Interviewer: The target is an archaeal 4Fe-4S domain-containing protein: MEDEILEILKKLPGLNCKQCGYNSCEELAGRIAKGLAKFEDCVVIKAGKKVILKIDDKEVPLGKFVQNFMKNVTLGMISSLKEVELKPGSTIELRFKVGEDDLR

The starting minibinder is: MKEFDFNFDLSLFDNKKLRKLAKGFQKGFNKGFREAGDDEDIDIAFRIAAILFKVFAKSQGVSKEDQEAVDQFLKHIEEEMKKLKEE

A model of the two together, with the target as the first chain:
Amino acid sequence: MEDEILEILKKLPGLNCKQCGYNSCEELAGRIAKGLAKFEDCVVIKAGKKVILKIDDKEVPLGKFVQNFMKNVTLGMISSLKEVELKPGSTIELRFKVGEDDLR
Amino acid sequence: MKEFDFNFDLSLFDNKKLRKLAKGFQKGFNKGFREAGDDEDIDIAFRIAAILFKVFAKSQGVSKEDQEAVDQFLKHIEEEMKKLKEE
């Protein structure tokens, strides 16, 4: 029981922003463990559930793991930028041309 | 059980902007890796993440020396991921 809550808590963002309606991510994790809430009740998780990849304007289908991985890596880097402000509901769009040195 | 946290020597980057970027990349990488199953498409995810890191590094203004550090950083992470897959 407590081990299940800890595993669930590790999968949450850990921001304790209270926007899900609970006082902490630990509280949400406890309710998820009891089947009384869902991961999607976290507004951060809900907002970032889909990543769209386009190559030459053609959408490439991605599995859930790849989408989540790309989102976490991108958010980690964007959060390191000095003049960037992110809030729930923000959309992020990346567009760049691939050079030969990018493919090495 | 959770020895999946990658900890790269960020002092490899003399550029402070790149050091912060690599720190953010490492944190996001580790979080994404911990959320993944063991046998998902990790190689594809890493290849995409590596391209993204290179693009972000270029956007911060990189010298040739910085580019060498970026390449070494990504190569070390790839090698560590391969070791974990073999175990």

Designer: Every structure and binding effect discussed here is computed, not measured.

Interviewer: Should binder edit D41N be considered a gain-of-binding mutant?

Designer: No, predicted binding is neutral. Aspartate and asparagine on binder helix 2 both just graze target F65 and V66, so the charge seems unimportant here.

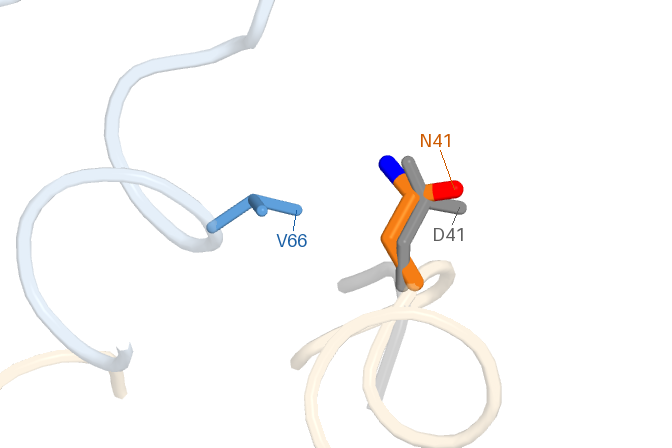
D41N beside target V66, with the old side chain gray, the new one orange and target residues blue. Each close-up shows one of several predicted models, with close polar atoms joined by dashes; the text goes by what most predictions agree on, which may be fewer bonds.

Interviewer: I'm thinking about I51L. Is it worth it?

Designer: Not for binding; no change is expected. Leucine keeps the helix 2 contact with target F96 and reaches target D102, while binder L52 loses its contact with F96.

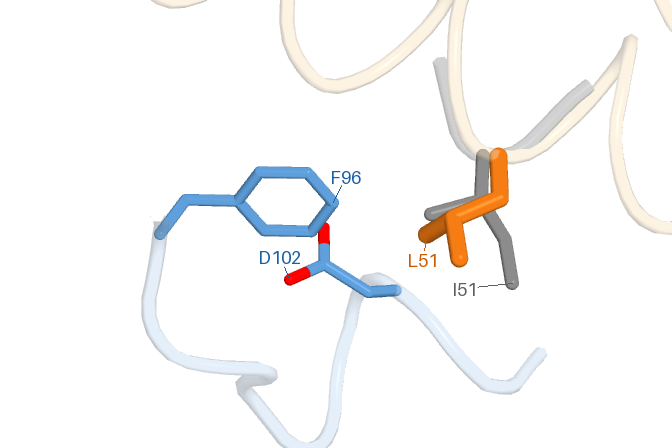
I51L with target F96 and D102, the old binder overlaid on the new pose.

Interviewer: Does F29Q/F53Y bind better or worse than the incumbent?

Designer: Neither, the prediction is about the same. Glutamine on helix 1 retains target F69 but gives up V73. Tyrosine on helix 2 rests against target M77, as phenylalanine does. The starting design remains the incumbent.

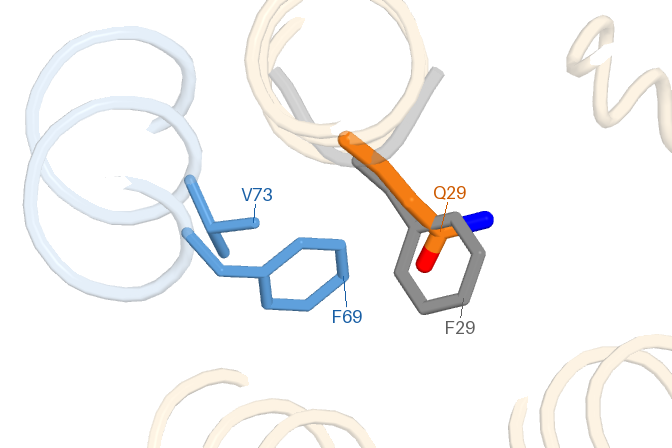
F29Q with target F69 and V73.

Interviewer: If the incumbent acquires A50K, which way does binding move?

Designer: Upward, in the prediction, and the edit is kept. Alanine on helix 2 has no steady target contact, whereas lysine brushes target R104. Binder K54 also gains contact with target D102 and a hydrogen bond to the R104 backbone. Extra positive charge may suit this acidic tail, though such a light touch hardly explains the gain.

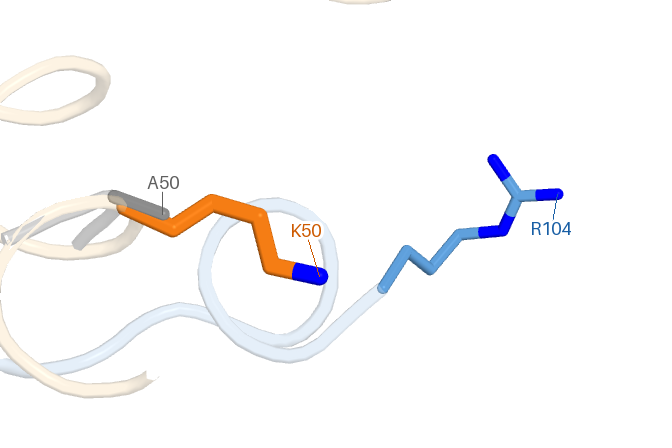
A50K beside target R104.

Interviewer: Does E40R count as a gain-of-binding mutant?

Designer: No, it is predicted to be neutral. Neither side chain at this helix 2 position holds a steady target contact, which probably makes the charge reversal harmless.

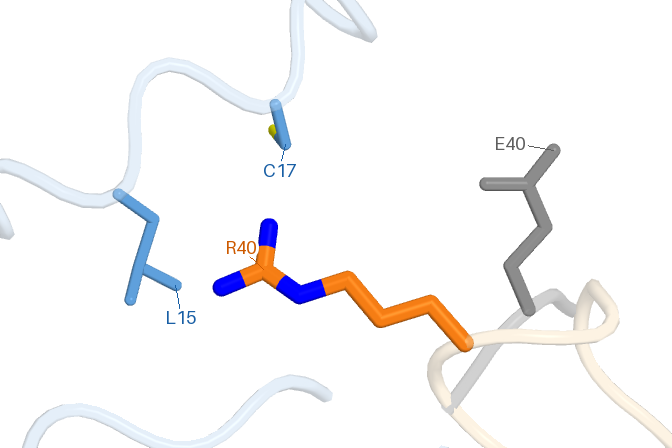
E40R with target L15 and C17, the old binder overlaid on the new pose.

Interviewer: Is E35K worth making?

Designer: Not for binding, which is expected to hold steady. The loop glutamate hydrogen-bonds to target N68 and N72, and lysine loses both bonds. Binder F33 settles against target F65 and F69, perhaps compensating.

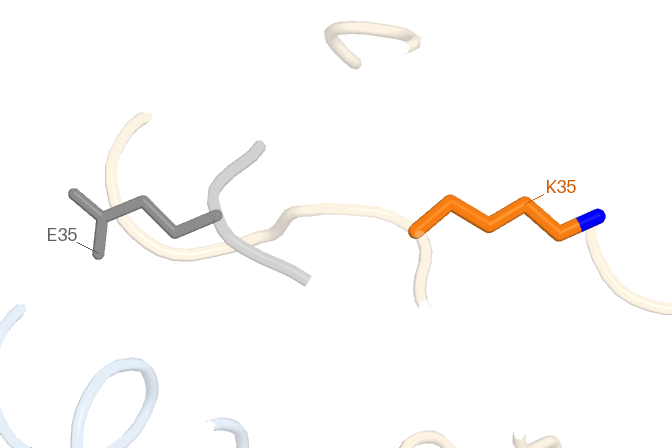
E35K, the old binder overlaid on the new pose, with no target residue close enough to draw.

Interviewer: I'm deciding whether to order K50T/K58N. Better or worse?

Designer: Neither, as modelled. Both helix 2 positions let go of the target: 50 loses its light touch on R104, and 58 its salt bridge with D102. That cautions against treating either lysine as essential. The incumbent keeps both.

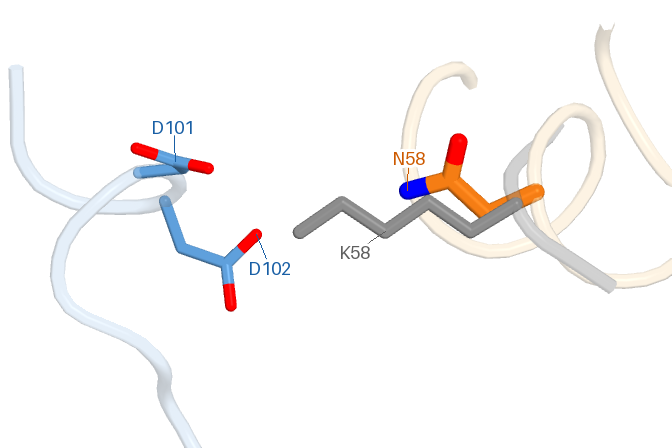
K58N with target D101 and D102.

Interviewer: Where would F33M take binding?

Designer: Probably nowhere; the prediction stays flat. The loop phenylalanine only skims target F69. Flexible methionine lies more closely against it, with no apparent benefit.

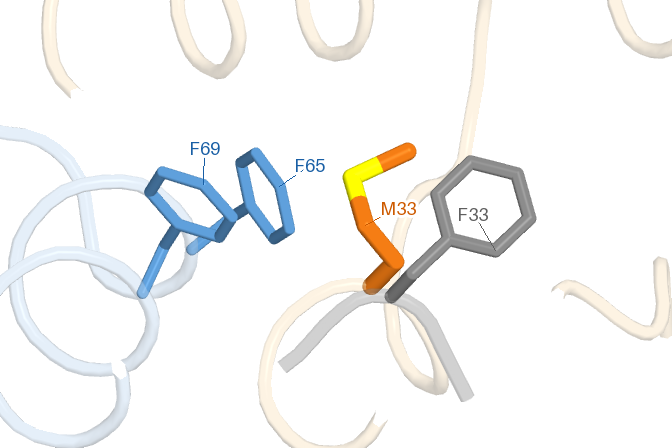
F33M with target F65 and F69.

Interviewer: Should G28H/L52W be considered a gain-of-binding mutant?

Designer: No, predicted binding falls sharply. In the incumbent, G28 on helix 1 lies close to target N72 and V73, and L52 on helix 2 lightly meets target T74, M77, L94 and F96. The mutant cannot be placed reliably, so its contacts are unknown. Crowding by the larger rings is plausible, but neither edit can be singled out.

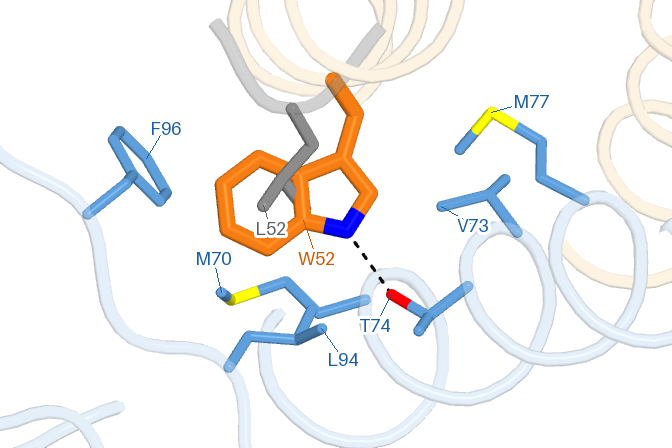
L52W with target M70, V73, T74, M77, L94 and F96.

Interviewer: What about K31R? Is it worth it?

Designer: Not for binding; no change is predicted. Both long, basic side chains reach from helix 1 to target N72. Binder K54 loses its contacts with target D102 and R104 at no evident cost.

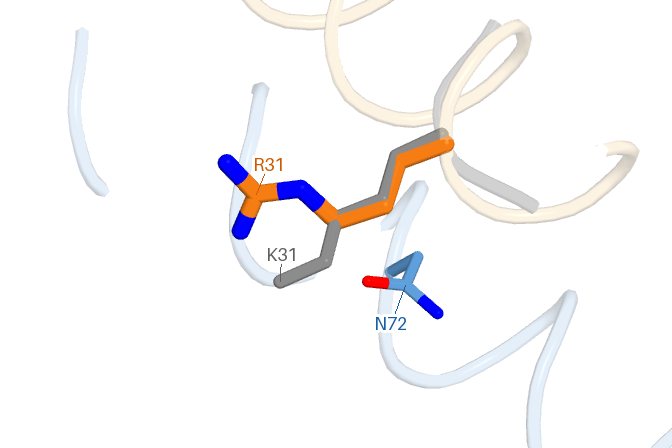
K31R beside target N72.

Interviewer: Is G28V/G32S better or worse than the incumbent?

Designer: Worse; modelled binding drops. Both glycines only graze the target. Valine now presses against target N72 and V73, and the loop serine against F69. However, binder K31 loses target N72, and binder E35 its hydrogen bond to target N68. The added bulk may disturb a close fit, though either edit could be responsible.

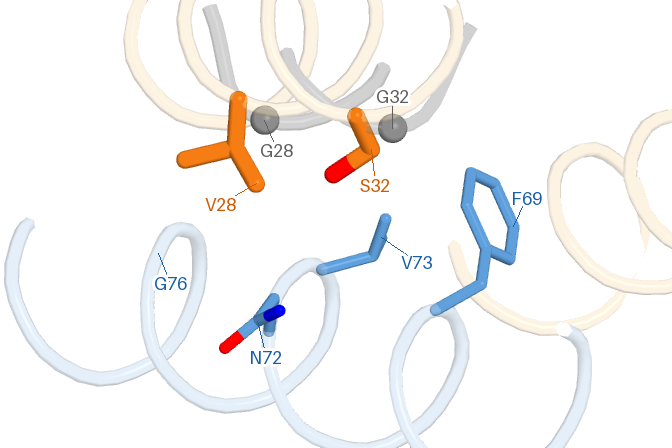
G28V/G32S with target F69, N72, V73 and G76, the old binder overlaid on the new pose.

Interviewer: Suppose the incumbent acquires K58R. Which direction does binding go?

Designer: It is expected to stay flat. Arginine preserves the positive charge and the salt bridge with target D102.

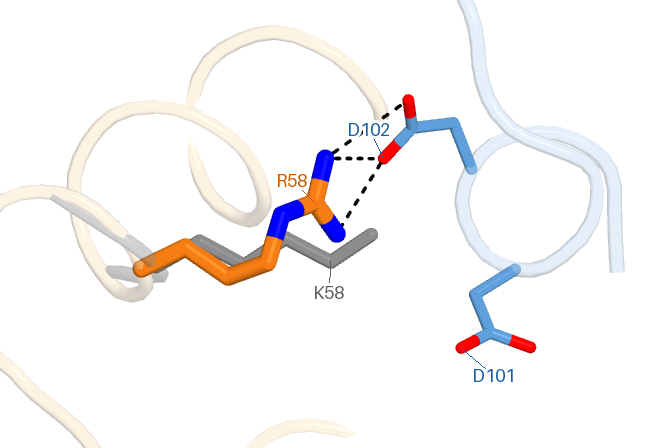
K58R with target D101 and D102.

Interviewer: Is G24V a gain-of-binding mutant?

Designer: No, it is predicted to lose binding. This helix 1 glycine sits close to target G76, M77 and S80. Valine pushes against G76, while binder E35 and K54 lose hydrogen bonds to the target. Facing glycines let helices approach closely, so a branched side chain probably acts as a wedge.

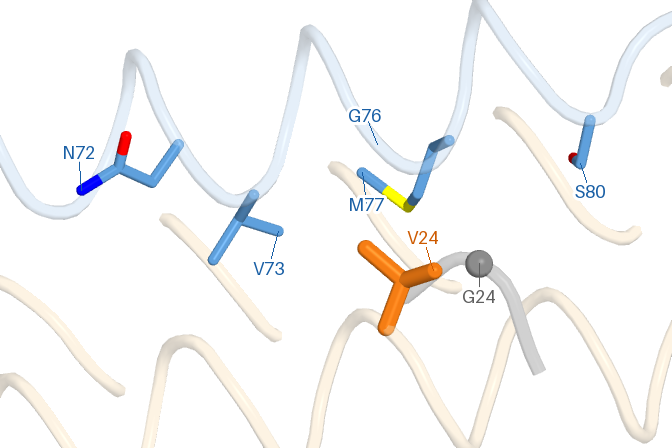
G24V with target N72, V73, G76, M77 and S80.

Interviewer: Would F29Y be worth having?

Designer: Not for binding; the prediction hardly changes. Tyrosine lies against target F69 just as phenylalanine does, and its hydroxyl brings no evident advantage.

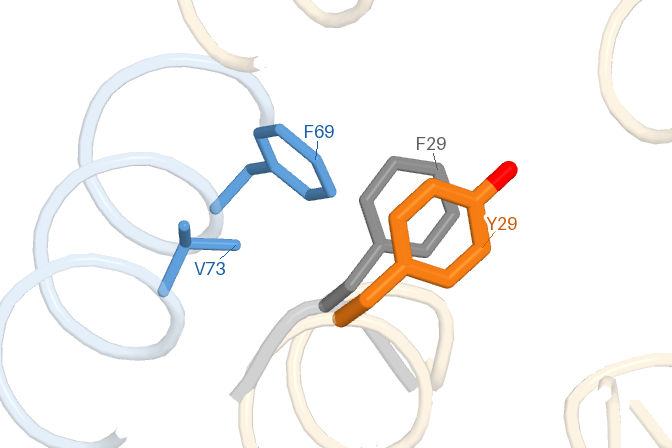
F29Y with target F69 and V73, the old binder overlaid on the new pose.

Interviewer: If I order F33L, do I get better or worse binding?

Designer: About the same, as computed. Like methionine, leucine makes fuller contact with target F69. This loop position seems to accept several hydrophobic shapes equally.

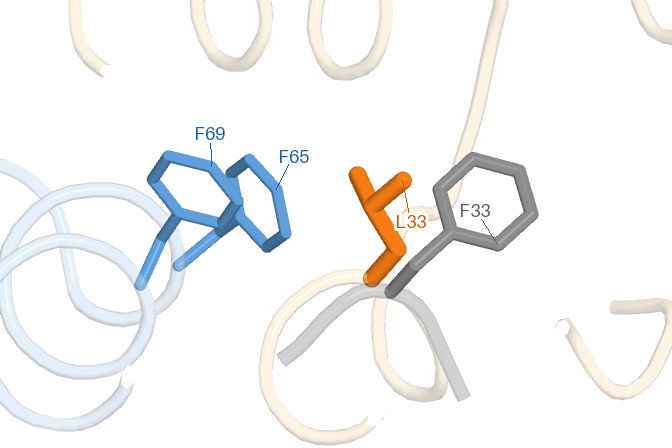
F33L with target F65 and F69.

Interviewer: Which way would L21K/F25G move binding?

Designer: Downward, according to the prediction. On helix 1, L21 covers target M77, and F25 covers target V73 and M77. Lysine shifts to target L81, and glycine leaves only glancing contacts. Losing that hydrophobic cover is the likely cause, although the edits are not separated.

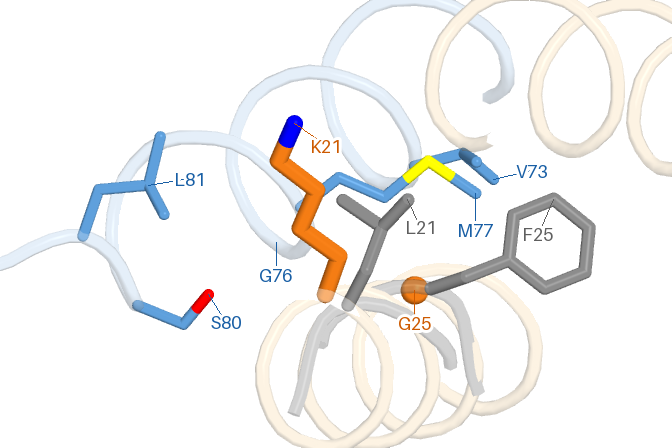
L21K/F25G with target V73, G76, M77, S80 and L81.

Interviewer: Should G32N/E40R be considered a gain-of-binding mutant?

Designer: Yes, it gains predicted binding and becomes the incumbent. Where the loop glycine only grazes the target, asparagine nestles against F69 and hydrogen-bonds to the F69 backbone and to N72. Binder R40 still has no steady target contact, and E40R alone is neutral, so G32N probably supplies the gain. Its amide appears to find partners that serine, in the earlier mutant, does not.

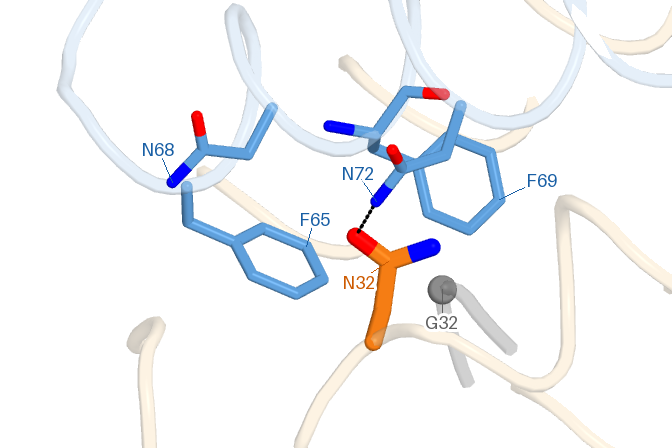
G32N with target F65, N68, F69 and N72.

Interviewer: I'm thinking about A49I. Is it worth it?

Designer: Probably, yes. A gain is predicted, and the edit is kept. Alanine on helix 2 hardly reaches target F69, while isoleucine fits against both F69 and V73, apparently filling spare hydrophobic space. Binder A45 also gains contact with target V66, although a few contacts elsewhere are lost.

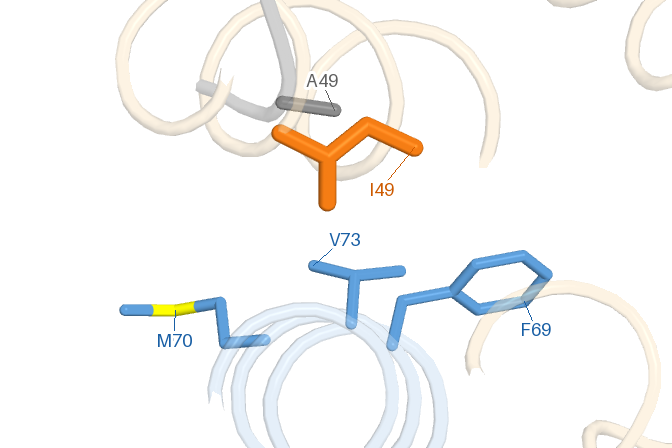
A49I with target F69, M70 and V73.

Interviewer: Which design is best overall?

Designer: G32N/E40R/A49I/A50K, which has a confidently modelled interface and is predicted to bind far better than the start: MKEFDFNFDLSLFDNKKLRKLAKGFQKGFNKNFREAGDDRDIDIAFRIIKILFKVFAKSQGVSKEDQEAVDQFLKHIEEEMKKLKEE

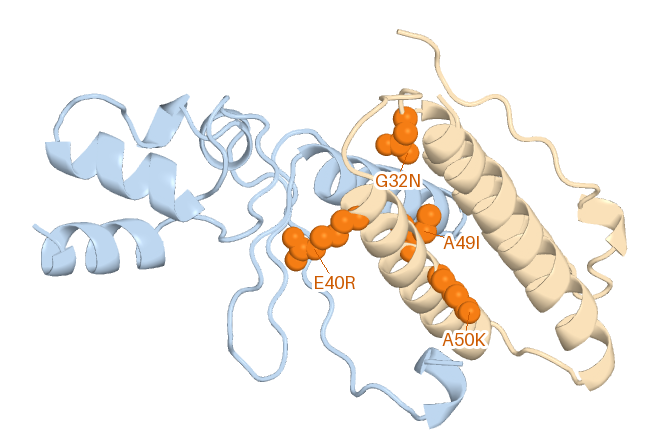
The final complex, with the target pale blue, the binder pale orange and side chains that differ from the start as orange spheres.

Interviewer: What does this target want from a binder?

Designer: The predictions favor hydrophobic cover along its helical face. Binder L21 and F25 cover target M77, while binder F29, A45 and I49 surround target F69, with isoleucine preferred over alanine at 49. Binder I51 and V55 meet target F96, and binder F56 meets target M77, I78 and L94.

They also favor asparagine at binder 32, hydrogen-bonding to target N72 and the F69 backbone. Basic residues at binder 50, 54 and 58 complement the target's tail from D101 to R104, though individual contacts there seem dispensable. Binder positions 33, 35, 40 and 41 tolerate the substitutions tried.

Keep glycine at binder 24, where the helices approach closely. On the less certain evidence of paired edits, avoid bulk at 28, tryptophan at 52, and stripping the hydrophobic side chains from 21 and 25.